# Minibinder edits against a Thermoprotei DUF3368 protein

The target is a DUF3368 domain-containing protein from Thermoprotei.

Target sequence: MHTRESLRVVLNTSPPIVLVKLGILKEALNLFSEVEVPRGVLEEIERRRDEVYRELTKLIAKGKIHVEDIRKRLPRLGLGESSVIFLALVKNKVVILDDKRARKLARELGLEVIGTLSILKKLYEKGILKEAPNTLYRHLVEMGFYIDKELFDKVFREGSS

Starting binder: MTIDELIAELRGLAESGTATEEQFLDAFDRLQPRLEEASEEEITRILEGEHDAGEQDPRAQRAMARLAQ

Modelled complex:
């Protein structure tokens, strides 16, 4: 019956922010079969009052992103992170998370965790993200997405062996 | 019930494939006050204790491989 493998994902706040700022969110969503955002994440993005919220609402209206009415809080985690973890547990979905504490808890709970950097690497491999790696790194830093330079270089080196 | 036991309960509910949303909600809501009451040592052990491989984590790489096709 089922003949394809596809990822059904729940997005935290930072991944859509980065992808919108790079102008590739719509293309990135095509990597996944289903994309959900809990209301807790949508509320965090709405508070920015910038193009990220507007781009998300357009994609929600087109059915590319589905919003679930979930707001959960756990101490030491953000509203978005807690909501993402709960939603993913209930629906058995992969989480897109970047915060180390949130990633640790999600893995302890048995969830599969993917970060924004891996998504960017896949988009780069597909020719969708066209910025040279050094230019991309500077862009990420300028937008406030801090990542260790050694980790970035390791991921984008493509295993030259 | 300890934080470790609640995490194990939630993980078990997820692995069962048969848990209801209400069962997840009940366990998740019990986890919240335990995390609030926890000592800094316990929080560090649970949420910060292991070196995070990040994007090189084998589980993350297997999930990303499912997008290749």
């Amino acid at each position: 019956m089922h003949t394809r493998e596809s990822l059904r994902v729940v997005l935290n706040t930072s991944p859509p922010i980065v992808l919108v700022k790079l102008g590739i969110l719509k293309e990135a969503l095509n990597l996944f079969s289903e994309v959900e955002v809990p209301r807790g994440v949508l509320e965090e993005i709405e508070r920015r009052r910038d193009e990220v919220y507007r781009e998300l609402t357009k994609l929600i209206a087109k059915g590319k992103i589905h919003v679930e009415d979930i707001r959960k809080r756990l101490p030491r985690l953000g509203l978005g992170e807690s909501s993402v973890i709960f939603l993913a547990l209930v629906k058995n979905k992969v989480v897109i998370l970047d915060d180390k504490r949130a990633r640790k808890l999600a893995r302890e709970l048995g969830l599969e965790v993917i970060g924004t950097l891996s998504i960017l690497k896949k988009l780069y491999e597909k020719g969708i993200l066209k910025e040279a790696p050094n230019t991309l790194y500077r862009h990420l830093v300028e937008m406030g997405f801090y990542i260790d330079k050694e980790l970035f270089d390791k991921v984008f080196r493509e295993g030259s062996s | 019930m300890t934080i470790d036991e609640l995490i194990a309960e939630l993980r078990g509910l997820a692995e069962s494939g048969t848990a209801t949303e209400e069962q997840f909600l009940d366990a998740f809501d019990r986890l919240q006050p335990r995390l609030e009451e926890a000592s800094e040592e316990e929080i560090t052990r649970i949420l910060e204790g292991e070196h995070d491989a990040g994007e090189q984590d084998p589980r993350a790489q297997r999930a990303m491989a499912r997008l290749a096709q």

All structures and effects described here come from a structural model and remain predictions, unverified by measurement.

## Helix 3 and the following loop

The first variant, I43L+L47K, edits binder helix 3, where I43 rests against target R76 and L47 against target R76, R101 and L105. With these edits, the binder is predicted to bind much less avidly. L43 still meets R76, but K47 finds no lasting partner, and the binder's E48–R101 and D52–R107 salt bridges disappear. A lysine probably suits this positively charged surface poorly, although its effect is not isolated.

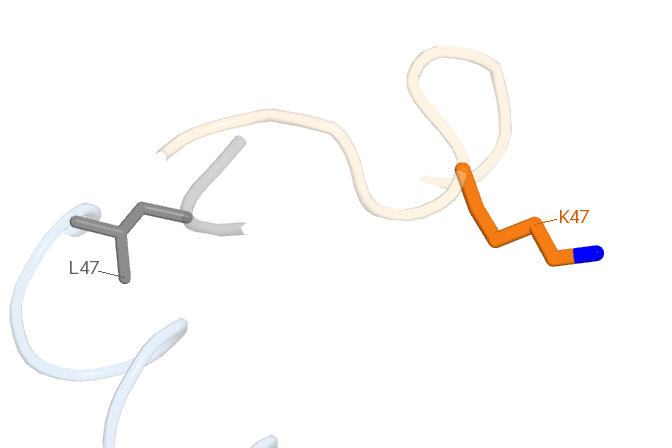
L47K, with the old binder laid onto the new pose and no target residue near enough to draw; close-ups show old side chains in gray, new ones in orange and target residues in blue. In every panel, a dashed line is a polar contact in that particular model; a bond that most other predictions lack is treated as absent in the text.

E48L+E50V replaces two binder glutamates: E48 pairs with target R101, while E50 has no regular partner. Predicted affinity falls below that of the current lead, still the starting binder. The pose changes, L48 meets target L109, and V50 remains unengaged. Removing negative charge near a basic patch may contribute.

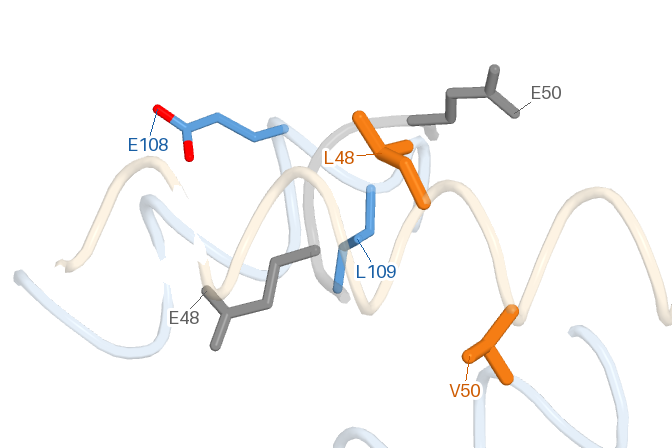
E48L+E50V with target E108 and L109, the old binder laid onto the new pose.

Q56R alters a loop residue that only grazes target K154 and V155. Under this edit, predicted binding is essentially unaffected. R56 merely brushes K154, suggesting a peripheral position.

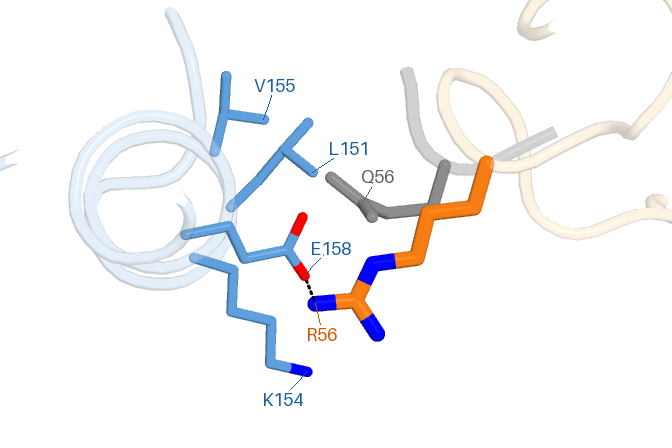
Q56R with target L151, K154, V155 and E158.

## Hydrophobic contacts along the helices

I7D+F28L edits helix 1, where I7 contacts target L105, E108 and L109, and helix 2, where F28 lies against target K72, L74, F86 and L89. Predicted affinity is severely compromised. The model cannot place the binder reliably, so new contacts are unknown. A charge among leucines and the loss of an aromatic ring could each be responsible.

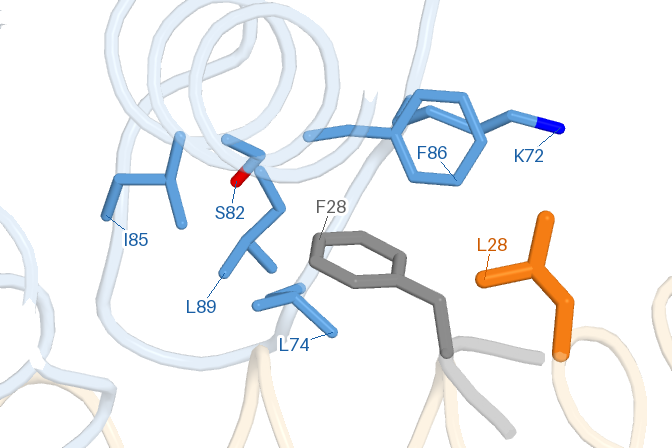
F28L laid onto the earlier pose, with target K72, L74, F86 and L89.

Consider L47V+G54A, which shortens the leucine touching target R76, R101 and L105 and replaces a glycine whose backbone hydrogen-bonds to target R103. The pair tends to worsen modelled binding. V47 contacts R101 and K104 instead, and A54 only skims the surface. The binder's I46–K104 hydrogen bond and D52–R107 salt bridge are lost, despite new contacts from D52 and A53. Either edit could have unsettled this segment.

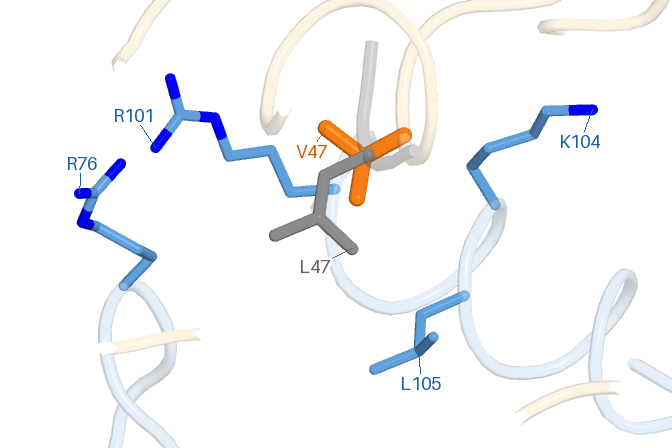
L47V with target R76, R101, K104 and L105.

L67M changes a helix 4 residue that sits against target L7, L31 and F32. The variant and the current lead are predicted to bind about equally. M67 keeps those partners and reaches target K122, while binder G54 loses its hydrogen bond. The site appears to accept either hydrophobic side chain.

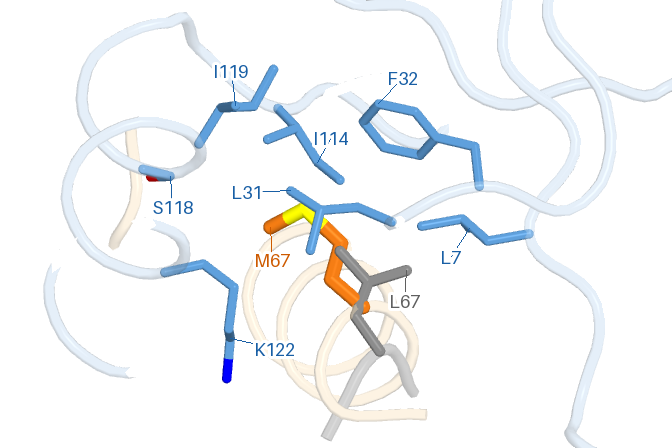
L67M with target L7, L31, F32 and K122.

I43V trims the side chain resting on target R76. With this edit, the binder is expected to bind much as before. V43 retains the contact, so the extra methyl group seems dispensable.

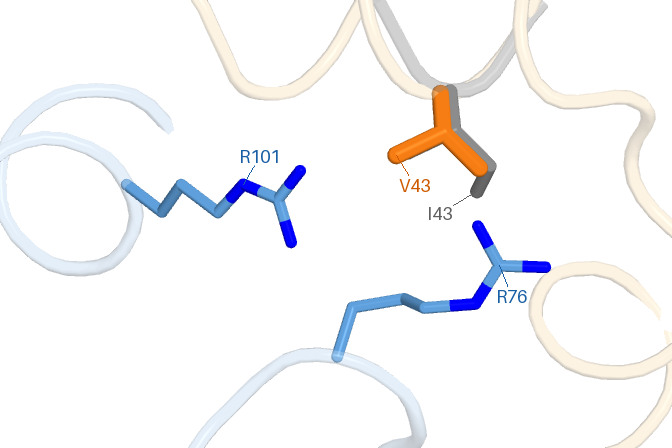
I43V with target R76 and R101.

## Helix 2 and the loops

L35M+E55D edits L35, which touches target L74 and P75, and E55, which contacts target L117 and hydrogen-bonds to S118. Affinity is predicted to increase, and this variant becomes the current lead. M35 keeps the same partners. D55 retains the S118 bond, contacts I114, and adds a salt bridge to R103 and a hydrogen bond to the G115 backbone. The shorter acid plausibly fits this polar site better, though M35 may share the credit.

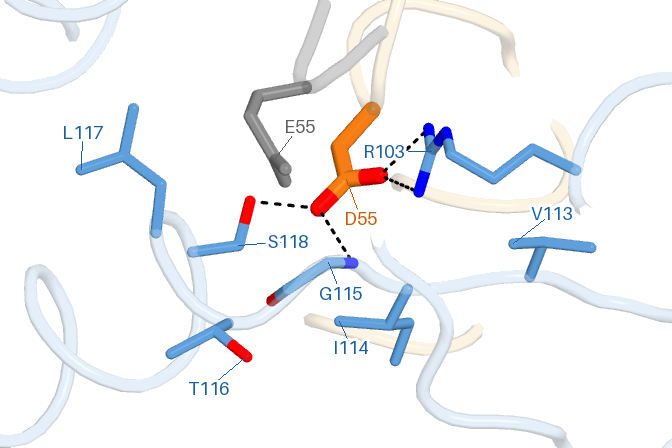
E55D with target R103, I114, G115, L117 and S118.

F24L+A68Y shrinks the side chain contacting target F86, L89 and V90 and enlarges an alanine that touches target L31 and shares a backbone hydrogen bond with it. Under these edits, predicted binding hardly changes. L24 keeps only V90, whereas Y68 adds target S6, F32 and S33. A loss at one site may offset a gain at the other.

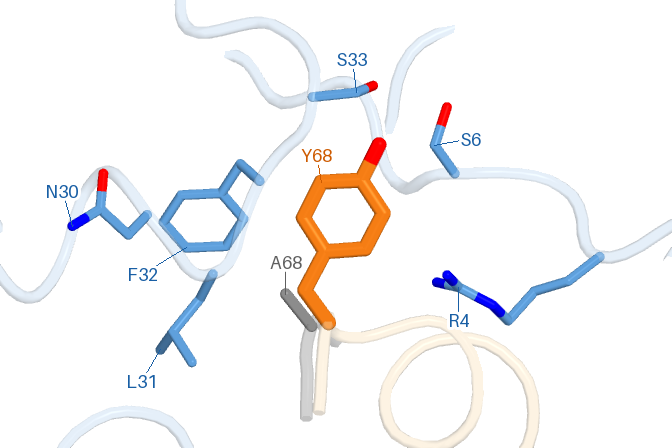
A68Y with target S6, L31, F32 and S33.

L31P+D52G replaces binder L31, which contacts target L74, and D52, which forms salt bridges with target R103 and R107. Expected affinity is badly compromised. No dependable binding geometry emerges. Proline could disrupt helix 2, and glycine removes the acid serving both arginines, but their effects cannot be separated.

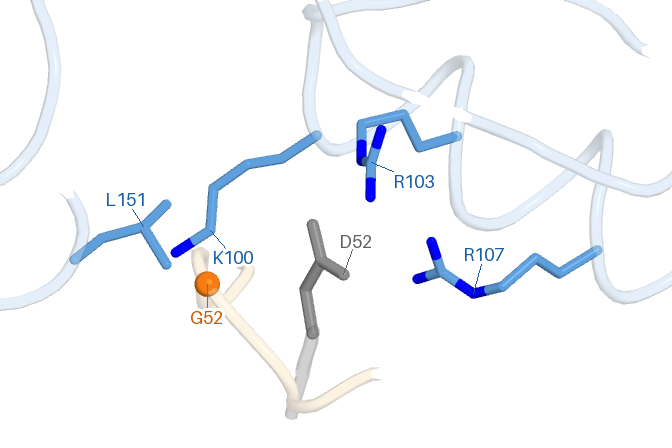
D52G laid onto the earlier pose, with target K100, R103, R107 and L151.

Consider G54W+D55H, which replaces the glycine bonded to target R103 and the aspartate engaging target R103, I114, G115 and S118. The pair greatly worsens modelled binding, and the binder's placement becomes uncertain. Tryptophan may crowd the loop, while histidine lacks the negative charge that suits R103.

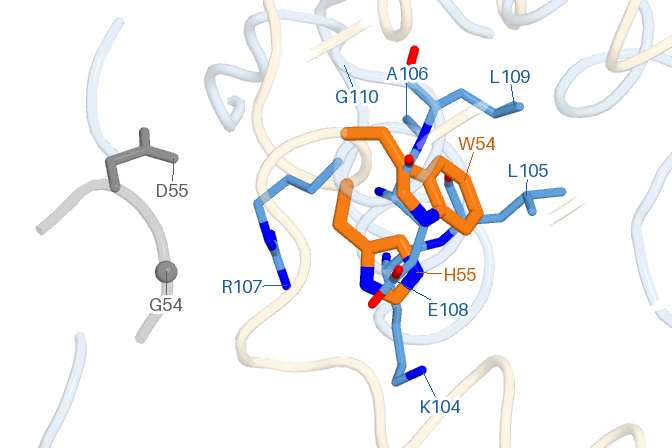
G54W+D55H laid onto the earlier pose, with target residues K104 through G110.

F24L+Q32L again removes the ring facing target F86, L89 and V90, and replaces a glutamine touching target L74. Against the current lead, this variant is predicted to bind more weakly. L24 again keeps only V90, and L32 adds target P75. Elsewhere, contacts shift, with binder I7 losing target L109 and binder L47 losing target R76. Because F24L was tolerated alongside A68Y, the decline cannot be assigned to it alone.

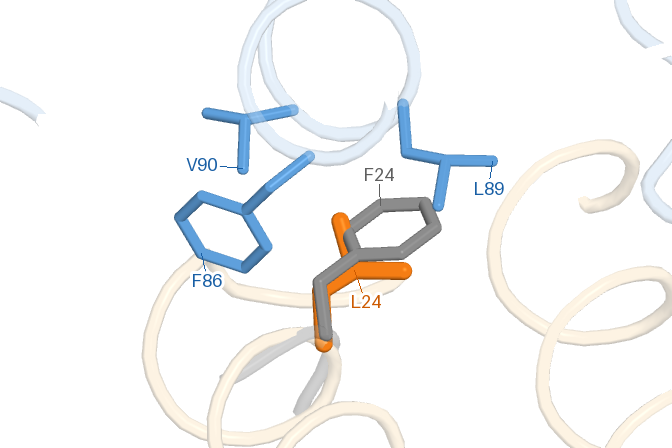
F24L with target F86, L89 and V90.

L25R+L47P replaces L25, which touches target F86, and L47, which contacts target R76, R101 and L105. With these edits, the binder is predicted to bind less avidly. R25 keeps F86 but brings positive charge close to target K72, and P47 makes no sustained contact. Repulsion and lost packing are both plausible causes. Lysine, valine and proline at 47 all accompany poorer predictions, though always with a second edit.

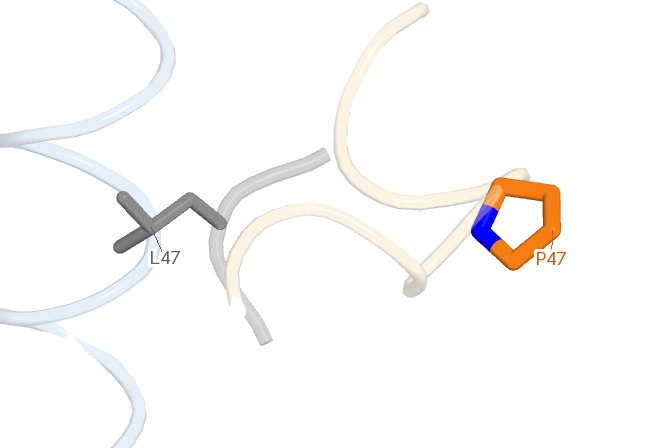
L47P, with the old binder laid onto the new pose and no target residue near enough to draw.

E50A+Q69P changes E50, which has no regular partner, and the terminal Q69, whose backbone hydrogen-bonds to target K126. Affinity is expected to decrease sharply. The model finds no trustworthy arrangement for the complex, and the few original contacts do not explain so large an effect.

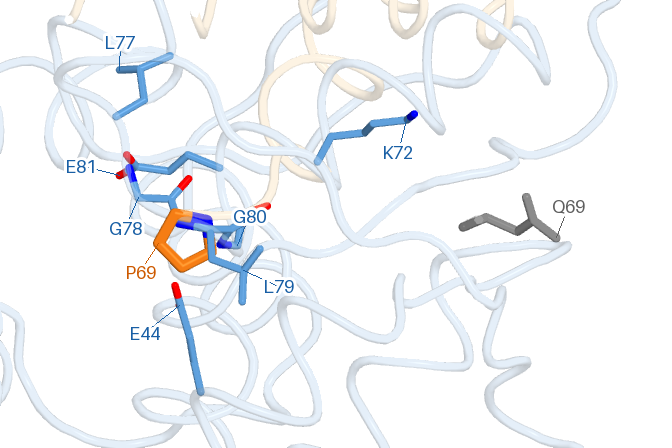
Q69P laid onto the earlier pose, with target E44, K72 and L77 through E81.

## Helices 3 and 4

L67M is next applied to the current lead, where L67 touches target L7, F32 and K122. Under this edit, predicted binding is about the same. M67 adds target L31 and I114, while binder L47 and A63 lose contacts, again suggesting an even exchange.

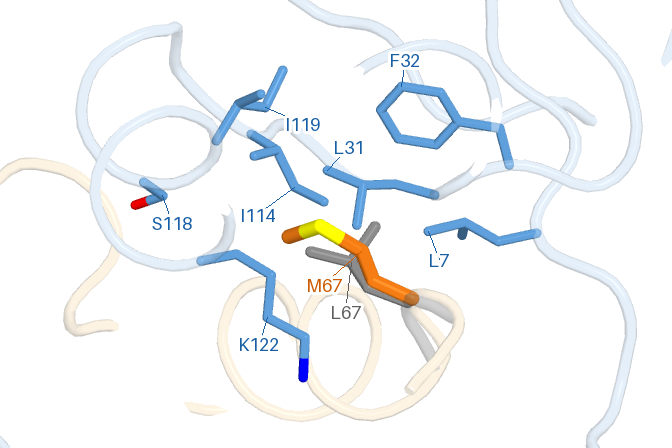
L67M with target L7, L31, F32, I114 and K122.

I46V+L67M combines that edit with one at I46, whose backbone hydrogen-bonds to target K104. Predicted affinity is essentially unaltered. M67 makes the same contacts as before, and V46 keeps the hydrogen bond, presumably because it does not depend on the side chain.

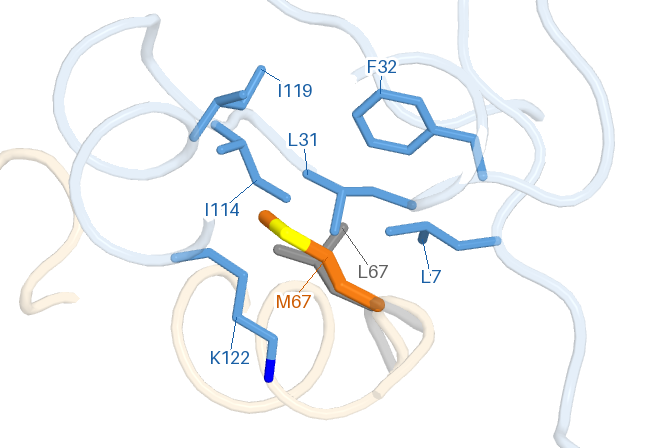
L67M with target L7, L31, F32, I114 and K122.

Consider R45M, at another residue whose backbone bonds to target K104. It tends to leave modelled binding alone. M45 makes only glancing contact with K104, so the original bond appears to contribute little.

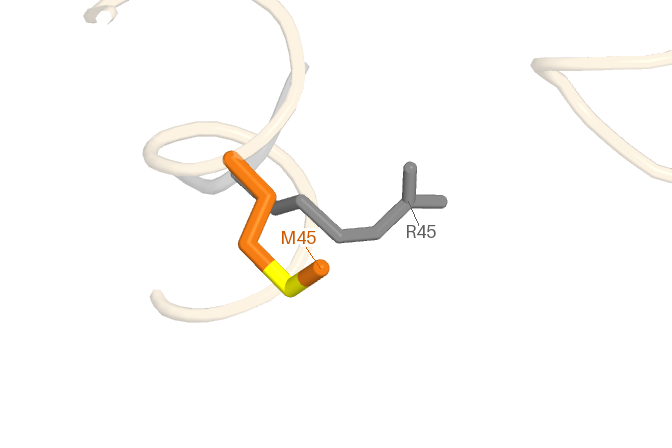
R45M, with no target residue near enough to draw.

R59K edits a helix 4 arginine that touches target G110 and hydrogen-bonds to its backbone. The variant is predicted to bind tighter than the current lead and replaces it. K59 keeps the hydrogen bond and lies against target E112, while binder A68 loses its contacts with target L31. Lysine may fit better beside the acidic E112, although no salt bridge appears and the contacts explain the gain only partly.

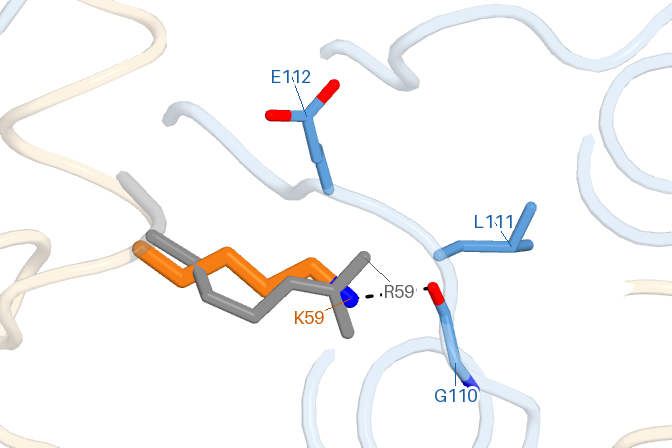
R59K with target G110, L111 and E112.

## The whole interface

The best design overall carries L35M+E55D+R59K and has a confidently predicted interface.

Final binder: MTIDELIAELRGLAESGTATEEQFLDAFDRLQPRMEEASEEEITRILEGEHDAGDQDPKAQRAMARLAQ

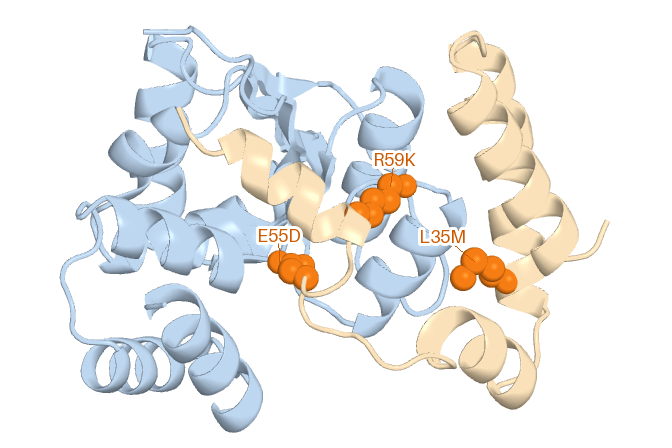
The final complex, with the target in pale blue, the binder in pale orange and side chains that differ from the start as orange spheres.

The predictions favor hydrophobic side chains at binder I7, facing target L105 and L109, and at F24, L25, F28, L31 and M35, covering target L74, P75, F86, L89 and V90. Leucine is the best-supported choice at 47. Position 43 accepts isoleucine or valine, and 67 accepts leucine or methionine.

Acids suit the target's basic patch: binder E48 near R101, D52 at R103 and R107, and D55 at R103, G115 and S118. Lysine is preferred to arginine at 59, beside target G110 and E112. The edits at 45, 46 and 56 make little predicted difference.

The predictions argue against removing those acids, enlarging G54, introducing charge at 7, 25 or 47, and placing proline at 31, 47 or 69. These cautions all come from paired edits, so the cost of each individual change remains uncertain.